The target is profilin from Endopterygota.

Target sequence: MKQFLGLKVTKEELAKIVQGFDNQDILTSGGVTLAGSRYIYLSGTDRVIRAKLGKFGVHCMKTQQAVVVSLYEDPIQPQQAASVVEKLGDYLITCGY

Starting nanobody, numbered sequentially along the chain: EVQLVESGGGLVQPGGSLRLSCAASGRTDGIAAMGWFRQAPGKGRELVASIAYVDGRHYYPDSVEGRFTISRDNAKRMVYLQMNSLRAEDTAVYYCAALEPIGPGAFLAYWGQGTQVTVSS

Computed backbone of the complex, before any changes:
């Protein structure tokens, strides 16, 4: 039970992820924090951030209009999981999200 | 937190039909869209159907258009995938996913565990 996902990503946590696409030092020094859990930064580009805490992983993807955050458990390939929802996230932004 | 559980997979002959179910539980009020995805052995995961909750708009790629239908039962917190005229290339693990807005232009994706669909003679 329970290790899920404190469901409430704060504005401060999200802002650090957004900044981390352009300035990875924020995330390499502080980790990626989501809903109070701190994931160790693994890698990133200007569009992708990957982090892990044990067997749990976080994949953040910056699309043309959105940021999509996926939580997963090994051995899922995080890049594939995030990219497939990109189109749906971009559509929702046109709807006002 | 949102939890998704898929069911309804199985073995079916070519030309047959299956209906997959995705049960959502937990804090589901914030979900903005649901989708069905599939992953065949050795391939990447691909979207096969989605529904946006704000306007009910559906999406299907050409590979399944006319054969697959997504629907939802909001009262039961269920999303379904009706799969007709199944072909061998539809063989895959099928996943349900939900997108929850977590800020302006930002979404959290939740995934189910998957249900196997095998189309074979």

All structures and binding effects here are computed, and would need experiments to confirm them.

## Mutant 1: V54Q, F107Y

Problem: The binder's Val54 (CDR2) packs on profilin's Cys95 and Tyr97. Its Phe107 (CDR3) nestles among profilin's Ala66, Gly89, Leu92, Ile93 and Tyr97, with backbone hydrogen bonds to Val67 and Val69. Do V54Q and F107Y raise predicted binding?

Solution: They don't; they lower it, and the model finds no reliable pose. Both add polarity at greasy contacts, so either could be responsible.

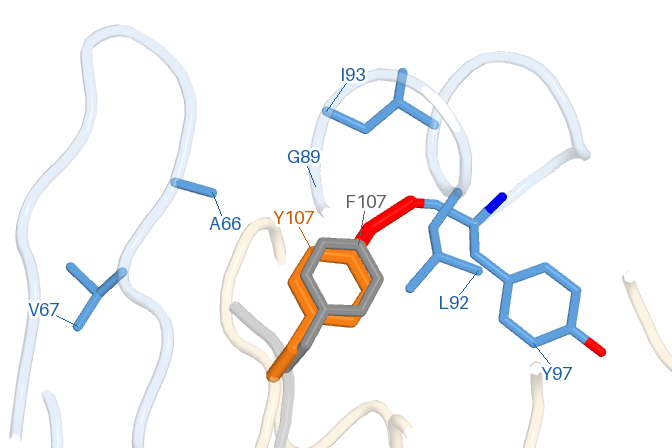
F107Y beside profilin's Leu92, Ile93 and Tyr97, with the old side chain gray, the new one orange and target residues blue. In every panel, a dashed line is a polar contact in that particular model; the text follows the consensus of the predictions, so the two can differ.

## Mutant 2: R27S

Problem: Arg27 in CDR1 rests against Leu7 in a profilin loop. What's the verdict on R27S?

Solution: Neutral. Predicted binding is about the same. Serine makes no lasting contact, suggesting that the arginine contributes little. The parent sequence stays.

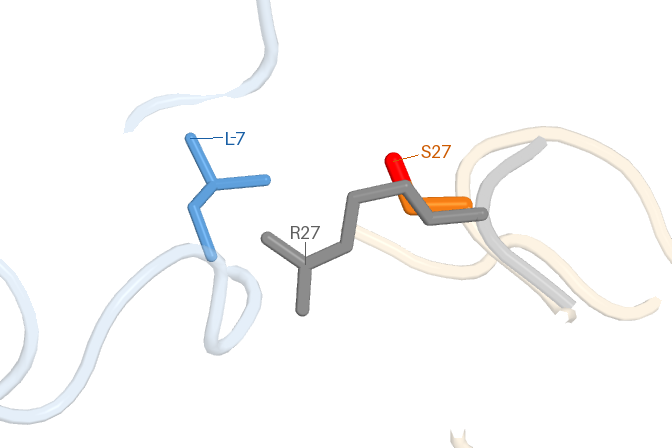
R27S beside profilin's Leu7.

## Mutant 3: A109D

Problem: CDR3's Ala109 meets a profilin strand, pairing backbones with Val69 and touching Ser70. In what direction, if any, would A109D move predicted binding?

Solution: Upward, and A109D joins the parent sequence. Aspartate keeps the backbone pairing, packs on profilin's Val68 and hydrogen-bonds to Ser70. Matching a carboxylate to that hydroxyl probably helps secure the loop.

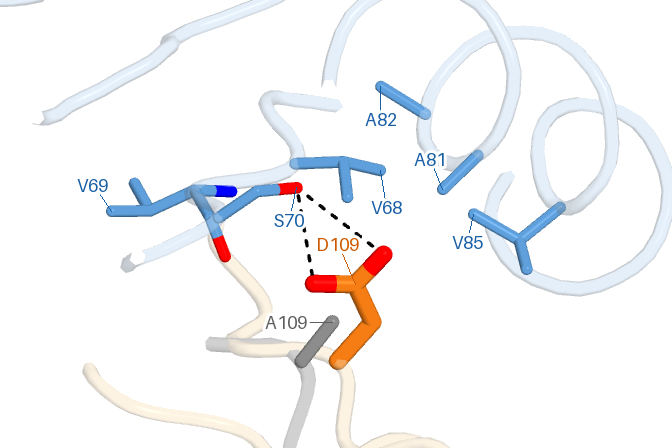
A109D beside profilin's Val68, Val69 and Ser70.

## Mutant 4: G30D, R57W, G105Q

Problem: The binder's Gly30 (CDR1) makes no stable contact, Arg57 (CDR2) leans on profilin's Tyr91, and Gly105 (CDR3) pairs backbones with profilin's Val67. Would G30D, R57W and G105Q disrupt predicted binding?

Solution: Yes, it weakens. Asp30 stays unengaged, Trp57 packs on profilin's Leu88 and Tyr91, and Gln105 keeps its backbone bond while reaching Ile93. These added contacts don't explain the decline.

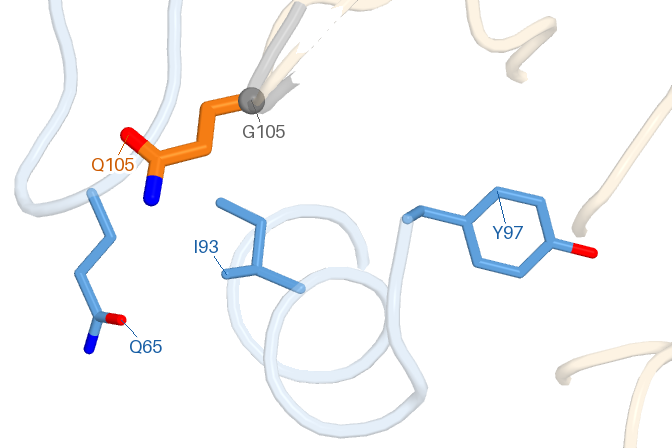
G105Q beside profilin's Gln65, Ile93 and Tyr97.

## Mutant 5: V54R, D109A

Problem: The binder's Val54 sits on profilin's Cys95 and Tyr97, while Asp109 engages Val68, Val69 and Ser70. Do V54R and D109A raise predicted binding?

Solution: They don't; they lower it. Arg54 hydrogen-bonds to the backbone of profilin's Cys95 and packs on Tyr97, but Ala109 retains only its backbone bond. Undoing the helpful aspartate is the likely cost.

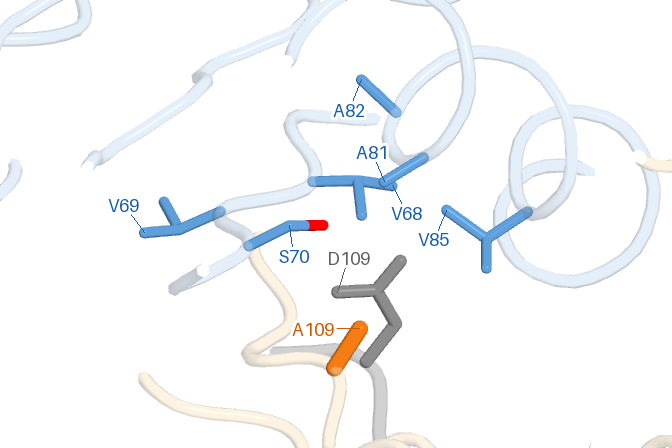
D109A beside profilin's Val68, Val69 and Ser70.

## Mutant 6: R27Y, F107S

Problem: The binder's Arg27 now only grazes profilin's Gly6 and Leu7, while Phe107 fills the pocket by Leu92 and Ile93. What's the verdict on R27Y with F107S?

Solution: Unfavourable, with much weaker predicted binding and no dependable pose. Serine probably leaves the pocket empty, though Tyr27 may contribute.

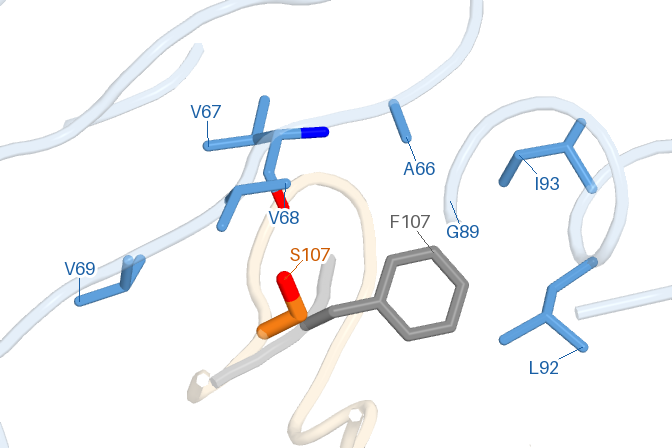
F107S laid onto the earlier design's pose, near profilin's Val67, Leu92 and Ile93.

## Mutant 7: A52R

Problem: CDR2's Ala52 packs on Tyr91 in a profilin helix. Which way, if at all, would A52R move predicted binding?

Solution: It stays roughly put, so the parent sequence stands. Arginine stretches across profilin's Tyr91, Leu92 and Cys95, but the binder's Ser50 loses Leu88 and its Asp55 loses a hydrogen bond to Tyr91. Gains and losses may cancel.

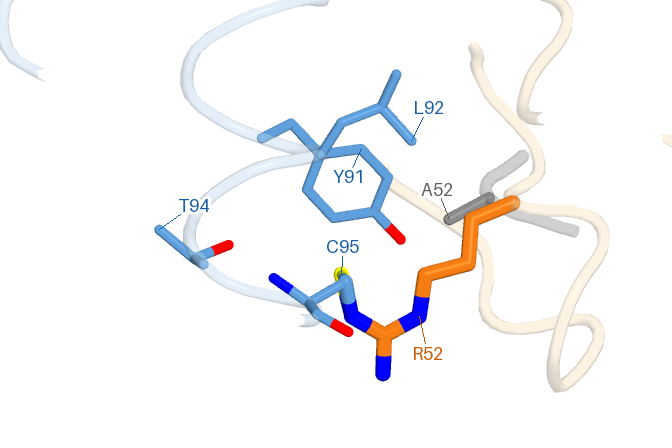
A52R beside profilin's Tyr91, Leu92 and Cys95.

## Mutant 8: L99F, I102N

Problem: In CDR3, Leu99 lies against profilin's helical Val85, Leu88 and Leu92, and Ile102 touches its Val69. Would L99F and I102N disrupt predicted binding?

Solution: Yes, severely, and no convincing pose emerges. Phenylalanine may crowd the helix, or asparagine may be too polar for its surroundings.

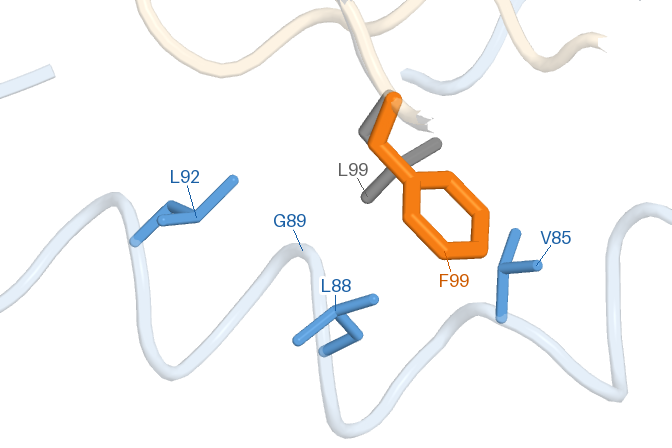
L99F laid onto the earlier design's pose, near profilin's Val85, Leu88 and Leu92.

## Mutant 9: R27I, F107P

Problem: The binder's Arg27 skims profilin's Gly6 and Leu7; Phe107 both fills its pocket and pairs backbones with profilin's Val67 and Val69. Do R27I and F107P raise predicted binding?

Solution: They don't; it falls sharply, leaving the pose uncertain. Proline lacks both the aromatic ring and the backbone NH, making it the likelier cause.

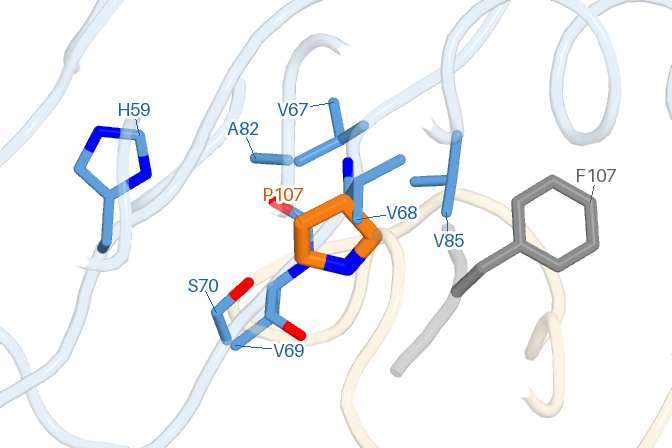
F107P laid onto the earlier design's pose, near profilin's Val67, Val68 and Val69.

## Mutant 10: A33I

Problem: CDR1's Ala33 touches profilin's Leu88 and Leu92. What's the verdict on A33I?

Solution: Favourable: predicted binding improves, and the parent sequence takes on A33I. Isoleucine meets the same leucines, presumably filling the space better. The binder's framework residues Phe37 and Leu47 now reach Leu88, while Ser50 lets go.

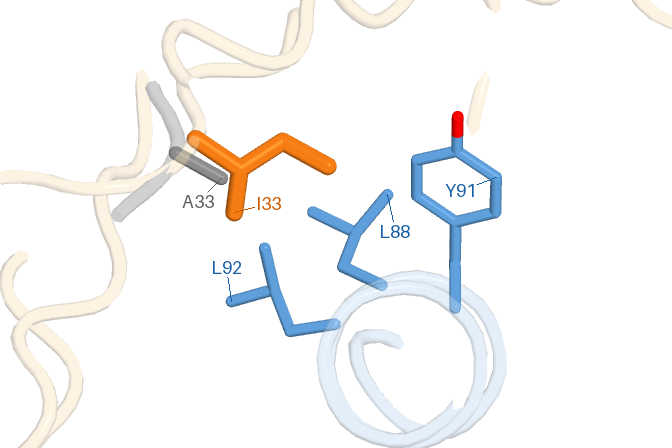
A33I beside profilin's Leu88, Tyr91 and Leu92.

## Mutant 11: R57S, P104L, A106V

Problem: The binder's Arg57 now just brushes profilin's Tyr91. In CDR3, Pro104 grazes profilin's helical Leu14 and Ala106 packs on it. Which way, if at all, would R57S, P104L and A106V move predicted binding?

Solution: Upward, and all three enter the parent sequence. Ser57 hydrogen-bonds to profilin's Tyr91, Leu104 covers Lys11, Leu14 and Ala15, and Val106 bridges Leu14, Val67 and Val69. Fuller hydrophobic packing plausibly helps, though no substitution can be credited alone.

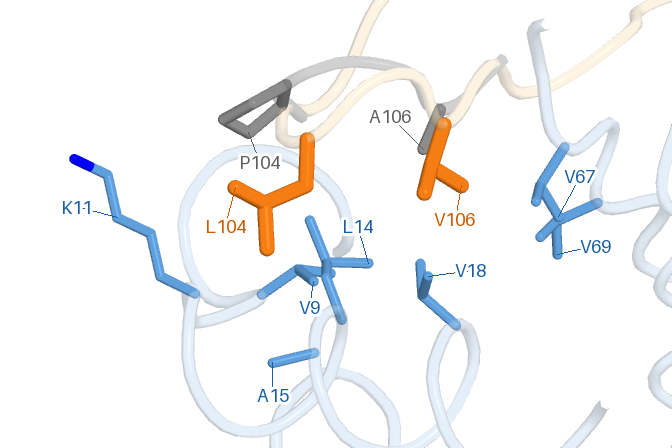
P104L and A106V beside profilin's Lys11, Leu14, Ala15, Val67 and Val69.

## Mutant 12: A52N, Y59L, G103P

Problem: In CDR2, Ala52 now lightly touches profilin's Tyr91, and Tyr59 hydrogen-bonds to its Lys87. CDR3's Gly103 skims profilin's Leu14. Would A52N, Y59L and G103P disrupt predicted binding?

Solution: Yes, it declines, and the pose shifts. Asn52 finds no steady partner, Leu59 packs on profilin's Tyr91, and Pro103 meets Lys11 and Leu14. The lost Lys87 bond or a stiffer CDR3 could be responsible.

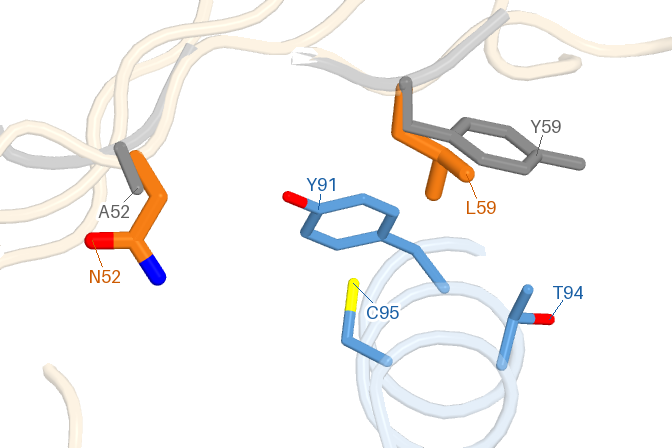
Y59L and A52N near profilin's Tyr91, Thr94 and Cys95, with the old binder laid onto the new pose.

## Mutant 13: A52N, V54R

Problem: The binder's Ala52 grazes profilin's Tyr91, and Val54 rests on Cys95 and Tyr97. Do A52N and V54R raise predicted binding?

Solution: They do, and both join the parent sequence. Asn52 hydrogen-bonds to profilin's Tyr91 as the binder's Asp55 releases it. Arg54 bonds to the Cys95 backbone and packs on Tyr97. This helix end seems to welcome polar partners. Each substitution appeared in an earlier weaker mutant, probably held back by its companions.

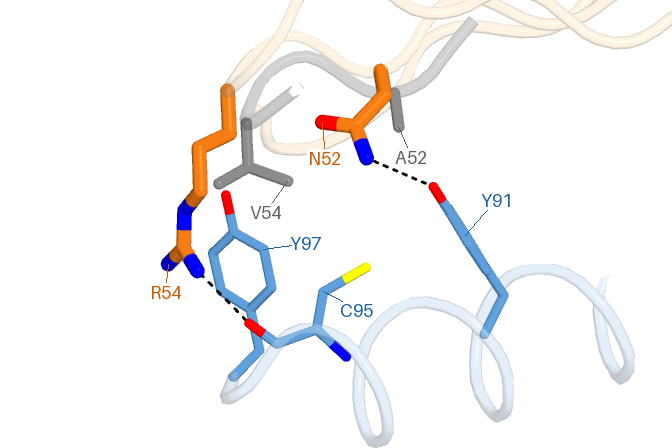
V54R and A52N beside profilin's Tyr91, Cys95 and Tyr97.

## Mutant 14: P101R

Problem: CDR3's Pro101 packs on profilin's terminal Tyr97. What's the verdict on P101R?

Solution: Unfavourable, with far weaker predicted binding. Arginine hydrogen-bonds to Tyr97, but the pose moves, and the binder's Ala32 and Ile33 leave profilin's Leu92. Proline's compact, rigid ring may hold the loop in shape.

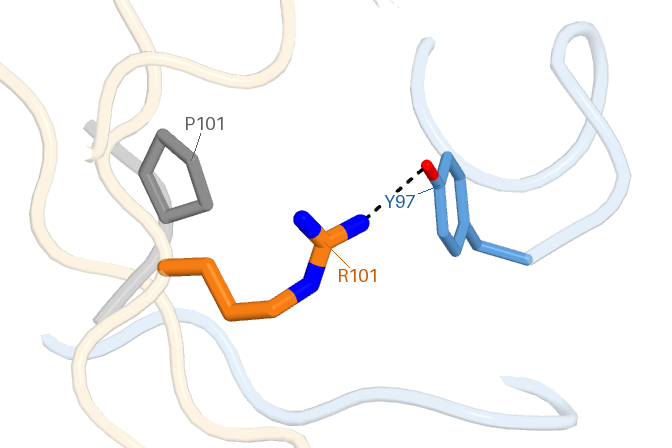
P101R beside profilin's Tyr97.

## Mutant 15: M34V, H58T, G103P

Problem: The binder's Met34 (CDR1) and His58 (CDR2) have no steady target contacts, and Gly103 skims profilin's Leu14. Which way, if at all, would M34V, H58T and G103P move predicted binding?

Solution: Steeply downward. Val34 grazes profilin's Tyr91, Thr58 stays unengaged, and Pro103 packs on Lys11 and Leu14. The pose shifts, pulling the binder's Phe37 off profilin's Val84 and Val85. Pro103, shared with mutant 12, is a suspect.

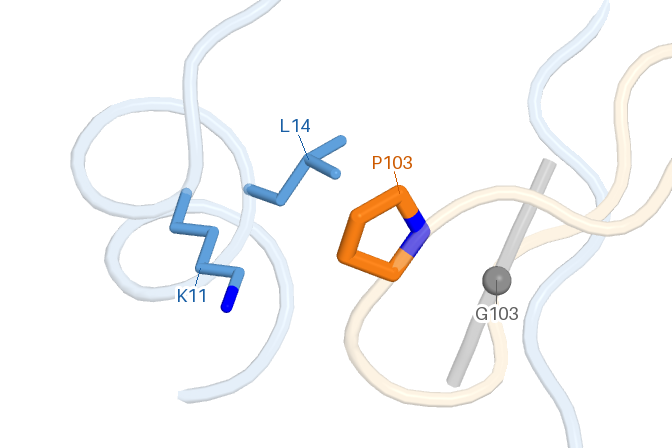
G103P beside profilin's Lys11 and Leu14.

## Mutant 16: G103P

Problem: The binder's Gly103 makes only glancing contact with profilin's Leu14. Would G103P alone disrupt predicted binding?

Solution: Yes, severely. Proline again packs on profilin's Lys11 and Leu14, but the binder shifts, and its Ala32 and Ile33 lose Leu92. The loop probably needs a backbone shape that glycine allows and proline forbids.

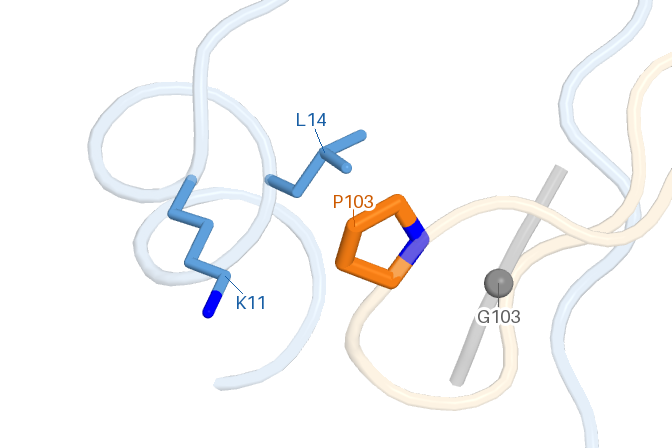
G103P beside profilin's Lys11 and Leu14.

## What profilin wants

The best design is mutant 13, carrying A33I, A52N, V54R, R57S, P104L, A106V and A109D. It has a confidently modelled interface and is predicted to bind far better than the start.

Final sequence: EVQLVESGGGLVQPGGSLRLSCAASGRTDGIAIMGWFRQAPGKGRELVASINYRDGSHYYPDSVEGRFTISRDNAKRMVYLQMNSLRAEDTAVYYCAALEPIGLGVFLDYWGQGTQVTVSS

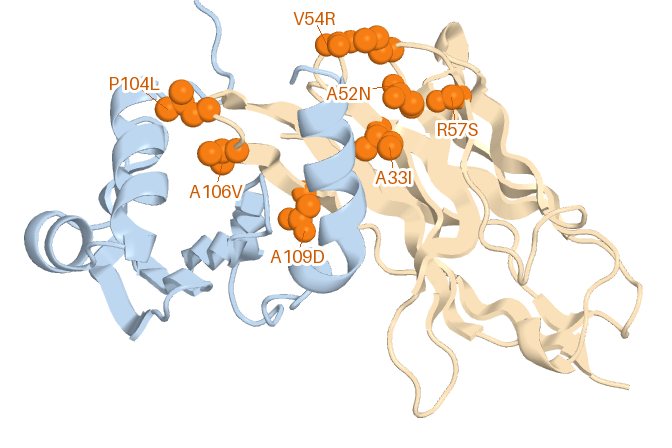
The whole final complex, with profilin pale blue, the binder pale orange and side chains that differ from the start as orange spheres.

The predictions favor a CDR3 whose backbone pairs with profilin's Val67 and Val69 through binder positions 105, 107 and 109. Phe107 fills the neighbouring hydrophobic pocket, and every mutant replacing it fares worse, though none changes it alone.

They also favor nonpolar side chains against the helices. The binder's Ile33, Phe37, Leu99 and Trp111 cover the face running from profilin's Ala81 to Leu92, while Leu104 and Val106 cover its Leu14. Polar groups suit places with a partner: Asp109 for profilin's Ser70 and, as a pair, Asn52 and Arg54 for its Tyr91 and Cys95 backbone.

The clearest substitutions to avoid are P101R and G103P. Each makes a new local contact, yet displaces the binder and sharply lowers predicted binding.